Client: The target is an EthD domain-containing protein from Herpotrichiellaceae, possibly just one domain of it. The site is a mostly helical surface with an adjoining loop, and the starting design is a 67-residue minibinder.

Target sequence: MATKQKVLRVSMYLKRNPNLTEEEFNHYWSHVHGPLVRPLVEKYGILKYTQYHTSSAVQQSTMAAWPELKALDVTPYDGVAEFLVRDNVEGIKRSRDDPFFVEKVRPDEEKFFDVKGMAWTIGWEEVYVLDGKIVSDEEAWRHAP

Starting binder: SKSMANMDLSQFKDPEQRKFMEKMQRLYRKVESEDGDEGFEKLDPEDQEFYMDNLPTFFLLWREANQ

In silico complex, binder last:
Amino acid sequence: MATKQKVLRVSMYLKRNPNLTEEEFNHYWSHVHGPLVRPLVEKYGILKYTQYHTSSAVQQSTMAAWPELKALDVTPYDGVAEFLVRDNVEGIKRSRDDPFFVEKVRPDEEKFFDVKGMAWTIGWEEVYVLDGKIVSDEEAWRHAP
Amino acid sequence: SKSMANMDLSQFKDPEQRKFMEKMQRLYRKVESEDGDEGFEKLDPEDQEFYMDNLPTFFLLWREANQ
């Protein structure tokens, strides 16, 4: 019997700084902060880094096309930064100790999101369908392109 | 809505402020570009630092210009 390998997901739930519009927050995160973080993510072997942008414009257009969704609550966050790691969070922990993170990345976070309002989750992820195809039980713990 | 990349900079009367806005708009276009030879990571380190340090001011001036 094959043993599943755990793929852990660490998610940071972000609220934009009140001094920024959604457009400004999304621009900074996508075009400045993301690229700034990317080399550090690669250096410490983090399997996947994604940004989930929960734009009110996308939500409104979706609800216009699917009105029943208006009855559902939406979260108060403007986005989610997600990091996938194999087996444990050591890579993420080490990346946060790196002088580049401490001196450049951490101060940059305060420029675009409300650090005091941030929430974290840590859990595992299982993939059952990827790119429209069923993933085998052995592959449910992996996130290959 | 109006694009920061296409903002008319002649509305900024102070020459130093206009020069600042011109530099930031040029960098904004490069940073926003989907061209693989452009983007934030392709900027010289000095331009990266300048952009990071001054983007909040650029946003503020953009908002003030659109009131």

Consultant: Every structure and outcome here comes from computational prediction, and none is measured. Each variant is compared with the baseline, the best design so far.

Client: What happens with Leu55 to Asp, in the binder's third helix?

Consultant: It is predicted to weaken binding. Leu55 rests against the target's Tyr28, while the Asp variant has no reliable placement on the target. A charged carboxylate probably suits that aromatic neighbour poorly.

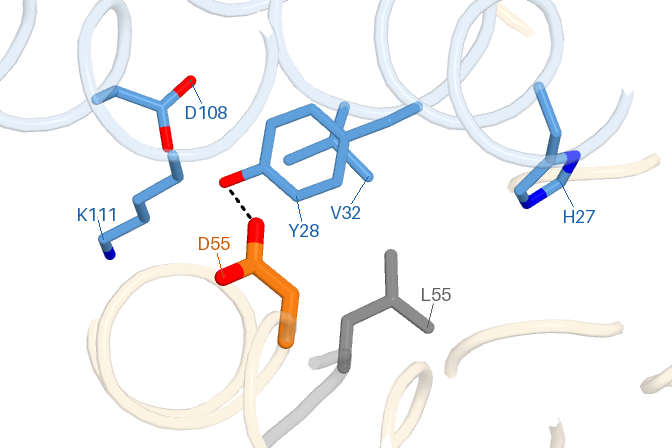
Leu55 to Asp near target His27, Tyr28 and Val32, with the old side chain gray, the new one orange and target residues blue. Only one of the repeated predictions is pictured each time, with dashes for its possible hydrogen bonds; the text goes by what most predictions agree on, which may be fewer bonds.

Client: And Glu49 to Arg with Arg63 to Gln, in the same helix?

Consultant: That variant is a poorer predicted binder, and its position is uncertain. Glu49 has no consistent contact, but Arg63 hydrogen-bonds to the target's Asn19 backbone and forms a salt bridge with its Glu24. Losing that charge pair is the likelier cause, though the substitutions are not separated.

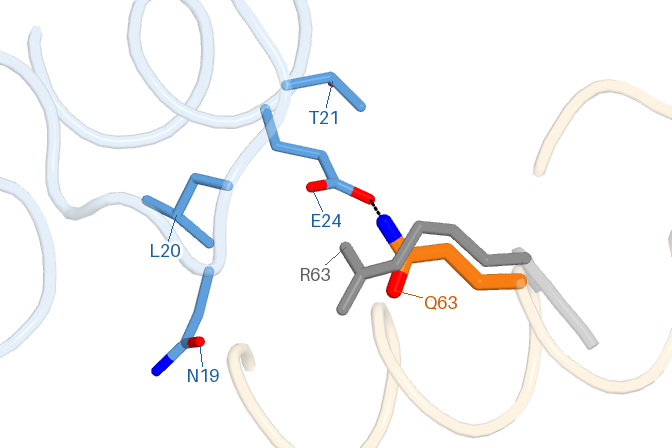
Arg63 to Gln beside target Asn19 and Glu24.

Client: What about Pro56 to Ile, also in the third helix?

Consultant: This is predicted to strengthen binding and becomes the baseline. Proline makes no lasting contact, whereas isoleucine reaches Leu20 in the target's loop. The added hydrophobic contact may explain the gain, and removing proline could also steady the helix.

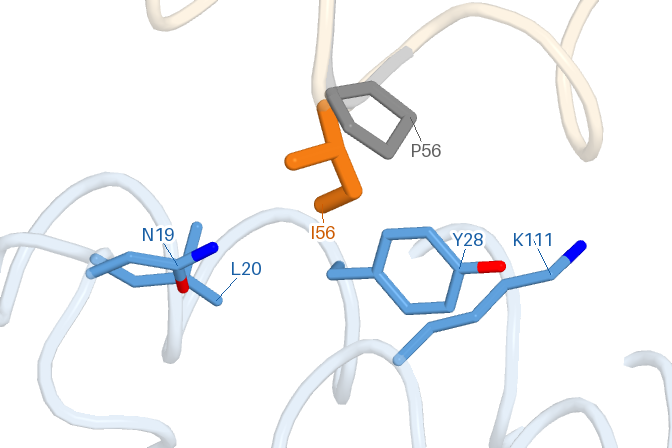
Pro56 to Ile with target Leu20 and Tyr28.

Client: How do Met4 to Pro, in the opening loop, and Glu41 to Val, in the second helix, fare together?

Consultant: Predicted binding is about the same, so neither is kept. Proline loses Met4's faint touch on target Glu24. Glu41 lies against target Pro35 and pairs with Arg38, both of which valine only grazes. Binder Val31 and Phe59 also lose interactions, so the contacts don't explain the even result.

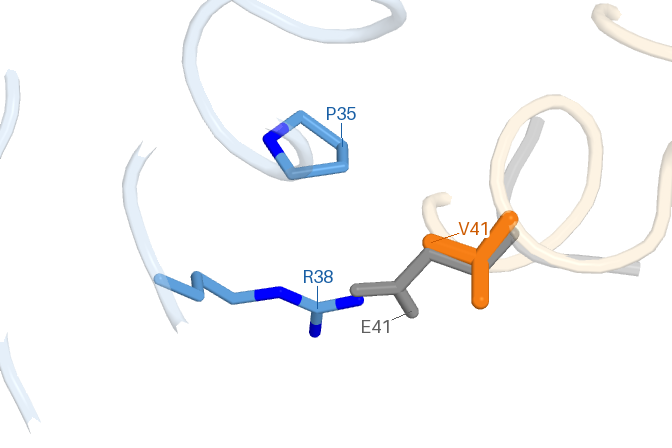
Glu41 to Val beside target Pro35 and Arg38.

Client: What does Arg63 to His do?

Consultant: It makes a far poorer predicted binder, with no dependable bound arrangement. Histidine is shorter and mostly neutral, so it probably cannot replace arginine's links to target Asn19 and Glu24. That fits the earlier variant containing Gln63.

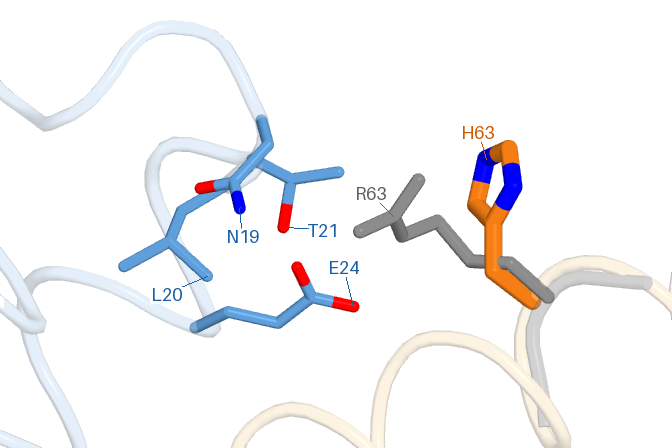
Arg63 to His, overlaid on the earlier design's pose, near target Asn19 and Glu24.

Client: Suppose we combine Glu32 to Ile, in the first helix, with Met52 to Arg, in the third?

Consultant: The pair gives a better predicted binder, and both carry forward. Arg52 keeps methionine's contact with target Leu36 and its backbone hydrogen bond to Lys111, and adds target Val32 and Asp108, whose negative charge may suit arginine. Ile32 brushes target His27, where glutamate brushed His31 too. Binder Phe40 also shifts from target Val32 to His31 and Pro35. Neither substitution can take the credit alone.

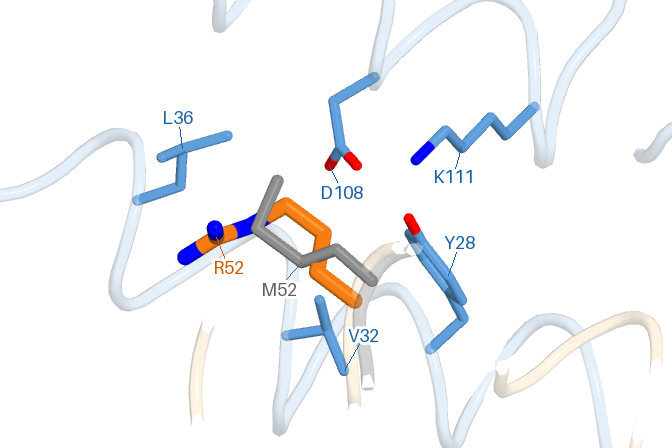
Met52 to Arg among target Val32, Leu36, Asp108 and Lys111.

Client: And Tyr51 to Gly with Phe59 to Asp, both in the third helix?

Consultant: They are predicted to weaken binding greatly. In the baseline, Tyr51 hydrogen-bonds to target His27 and leans on Val32, while Phe59 covers target Glu24 and His27. Without these rings the binder cannot be placed reliably. Glycine may loosen the helix and aspartate may repel Glu24, but their shares are unknown.

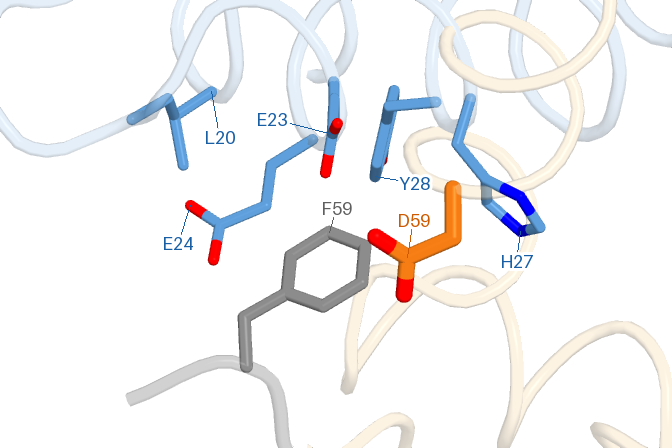
Phe59 to Asp, overlaid on the earlier design's pose, near target Glu24 and His27.

Client: What about Tyr51 to Phe together with Arg52 to Leu?

Consultant: Predicted binding falls sharply, and no clear docking position emerges. Phenylalanine lacks the hydroxyl that bonds to target His27, and leucine lacks arginine's reach and charge near target Asp108. Either loss, or both, could be responsible.

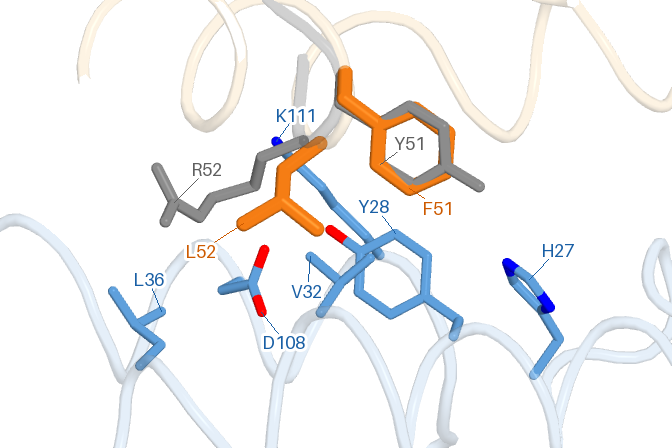
Tyr51 to Phe and Arg52 to Leu, overlaid on the earlier design's pose, with target His27, Val32 and Asp108.

Client: How about the binder's Tyr28 to Asn, in the first helix, plus Leu55 to Ile?

Consultant: There is little predicted difference, and the baseline stays. Asn28 trades tyrosine's packing against target His27 for a hydrogen bond, and Ile55 meets the target's Tyr28 as leucine does. Other contacts shift too, but alongside the Asp result this suggests that position 55 needs hydrophobic character more than one exact shape.

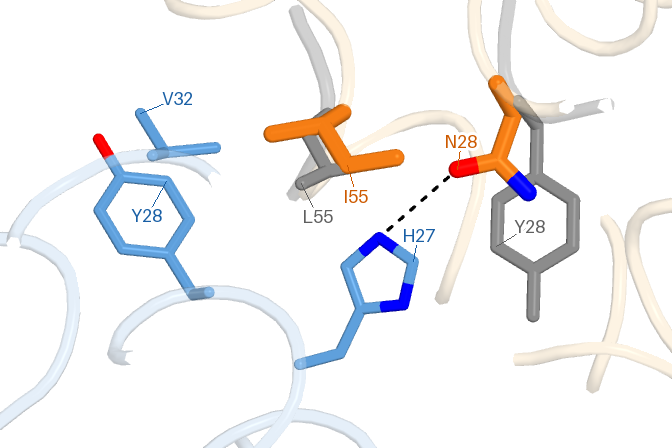
Binder Tyr28 to Asn and Leu55 to Ile, with target His27, Tyr28 and Val32.

Client: What comes of Glu41 to Leu?

Consultant: It is predicted to strengthen binding and joins the baseline. Leucine gives up the salt bridge to target Arg38 but stays against Pro35. In the binder's nearby loop, Gly36 gains a backbone hydrogen bond to target His31, and Asp37 settles against His31 and Pro35. Leucine may cover the nonpolar proline ring better than the shorter valine, though valine came with another substitution on an earlier baseline.

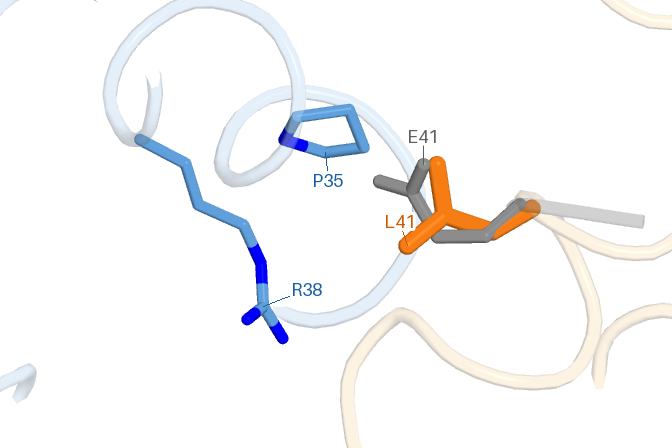
Glu41 to Leu beside target Pro35 and Arg38.

Client: And Phe59 to Asn?

Consultant: This is a much poorer predicted binder, with no trustworthy placement. A small polar amide probably cannot replace the broad surface that phenylalanine lays over target Glu24 and His27.

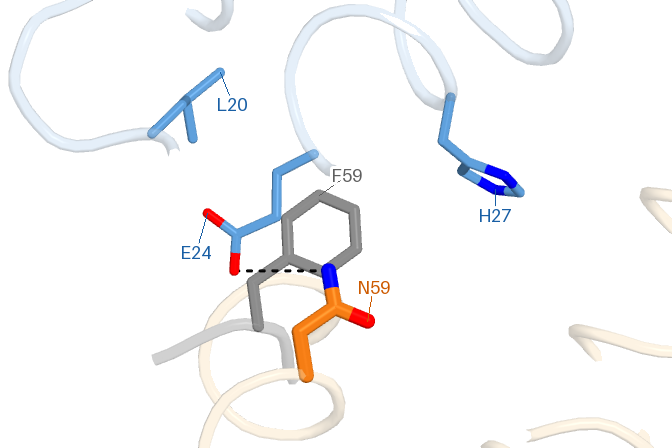
Phe59 to Asn near target Leu20, Glu24 and His27.

Client: What about Asp37 to Gly, in the loop between the first two helices?

Consultant: Predicted binding improves, making this the baseline. Asp37 sits against target His31 and Pro35 and forms a salt bridge with Arg38, whereas glycine only skims Ser30, His31 and Pro35. Binder Gly36 and Arg52 lose interactions too, so the contacts don't explain the gain. Glycine might let the loop turn with less strain.

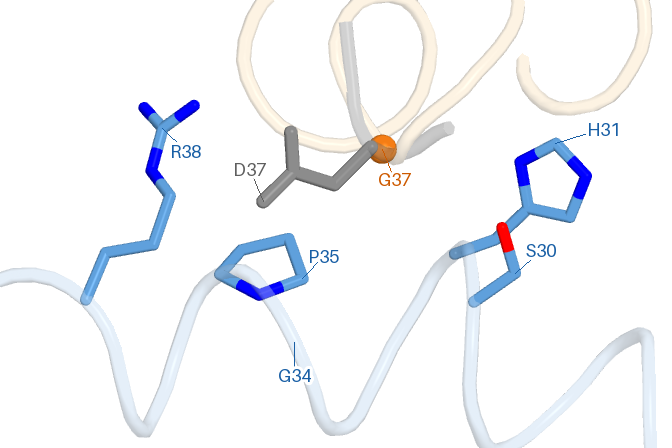
Asp37 to Gly with target Ser30, His31, Pro35 and Arg38.

Client: What does Met4 to Pro do by itself?

Consultant: It leaves predicted binding essentially unchanged and is not kept. Only a glancing contact with target Glu24 disappears, which suggests that this position contributes little.

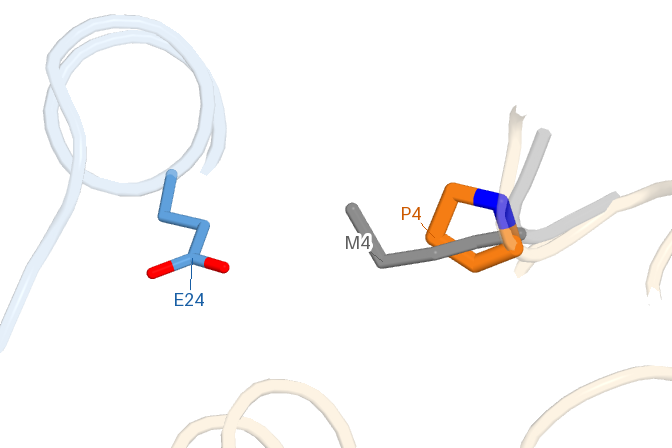
Met4 to Pro near target Glu24.

Client: And Asp35 to Ser, in the loop after the first helix?

Consultant: The prediction is level with the baseline, so Asp35 stays. Either side chain just brushes target His31, and the charge seems unimportant here.

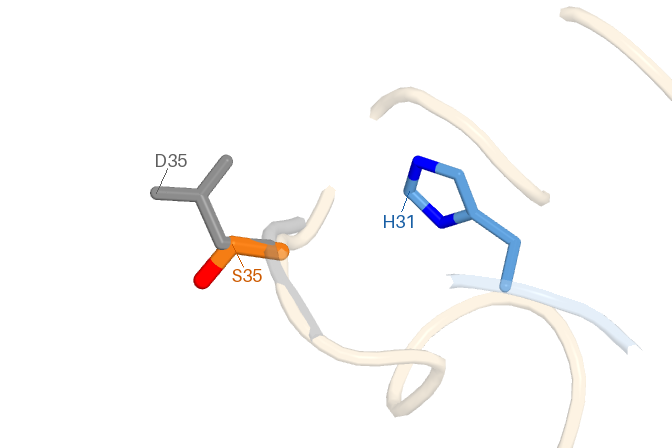
Asp35 to Ser beside target His31.

Client: How does Tyr51 to Thr fare?

Consultant: It is predicted to weaken binding. Threonine loses the hydrogen bond to target His27 and scarcely reaches Val32, and new hydrogen bonds elsewhere do not make up the difference. It has a hydroxyl, but apparently on too short a side chain to do tyrosine's job.

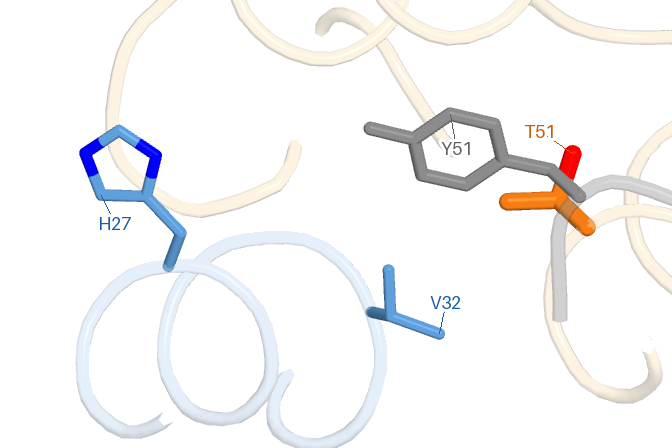
Tyr51 to Thr with target His27 and Val32.

Client: What about Phe59 to His?

Consultant: Predicted binding is far weaker. Histidine still meets target Glu24 but loses His27. As with asparagine and the pair containing aspartate, the result suggests that this spot needs a large nonpolar surface, which a smaller polar ring does not supply.

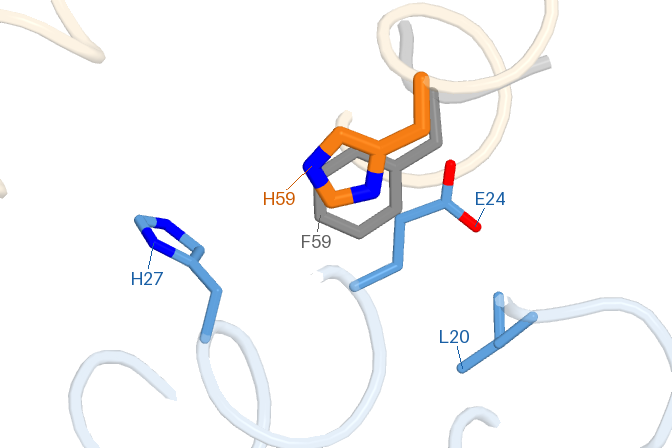
Phe59 to His near target Leu20, Glu24 and His27.

Client: And the binder's Tyr28 to Phe?

Consultant: It is a comparable predicted binder, and tyrosine stays. Both rings lie against target His27, so this hydroxyl appears dispensable. A new backbone hydrogen bond from binder Ser1 to target Glu23 brings no evident benefit.

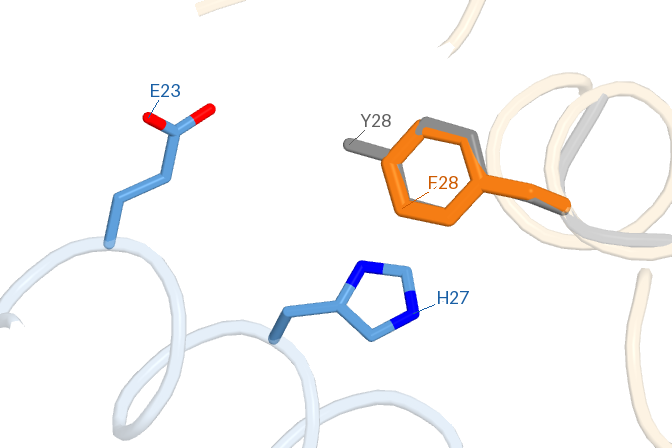
Binder Tyr28 to Phe with target Glu23 and His27.

Client: What happens with Leu41 to Ile?

Consultant: Predicted binding holds steady, and Leu41 remains. Both side chains rest on target Pro35, which seems to accept either hydrophobic shape.

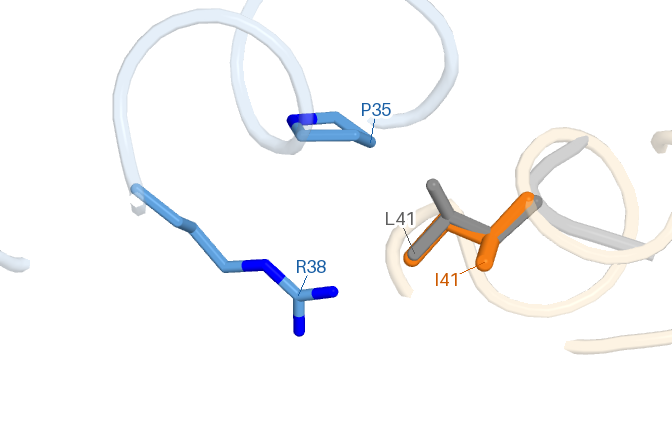
Leu41 to Ile beside target Pro35 and Arg38.

Client: Which design comes out best overall?

Consultant: The one carrying Glu32 to Ile, Asp37 to Gly, Glu41 to Leu, Met52 to Arg and Pro56 to Ile. It is a far better predicted binder than the start, and its interface is modelled with confidence.

Its sequence is: SKSMANMDLSQFKDPEQRKFMEKMQRLYRKVISEDGGEGFLKLDPEDQEFYRDNLITFFLLWREANQ

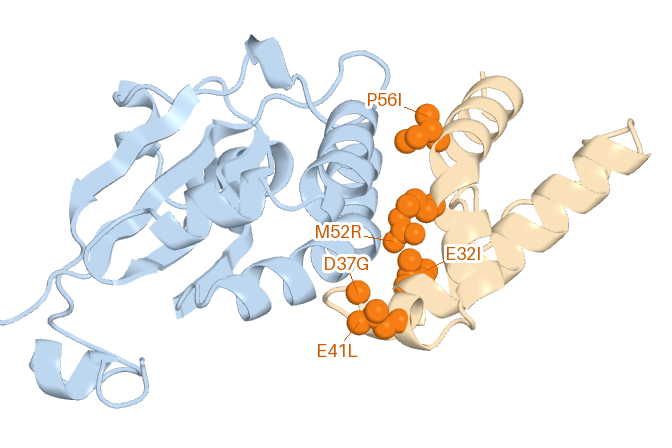
The final complex, with the target pale blue, the binder pale orange and side chains that differ from the start as orange spheres.

Client: So what does this target want from a binder?

Consultant: The predictions favor an interface carried by the binder's third helix. That means tyrosine at 51 to bond with target His27 and cover Val32, phenylalanine at 59 across target Glu24 and His27, and arginine at 63 for target Asn19 and Glu24. Hydrophobic side chains at 55 and 56 suit the target's Tyr28 and Leu20, respectively. Arginine looks favorable at 52, though the evidence comes only from paired substitutions.

Outside that helix, they favor leucine or isoleucine at 41 against target Pro35, and glycine at 37. Binder Phe40 lies against target His31, Val32 and Pro35, and binder Glu38 and Asp53 pair with target Arg38 and Lys111, but no variant tests these positions. Binder positions 4, 28 and 35 tolerate the substitutions tried.

Not every salt bridge needs preserving, since those from binder positions 37 and 41 disappear as predicted binding improves. What the predictions discourage is aspartate at 55, a short side chain at 51, a smaller polar one at 59, and losing the long, positively charged side chain at 63.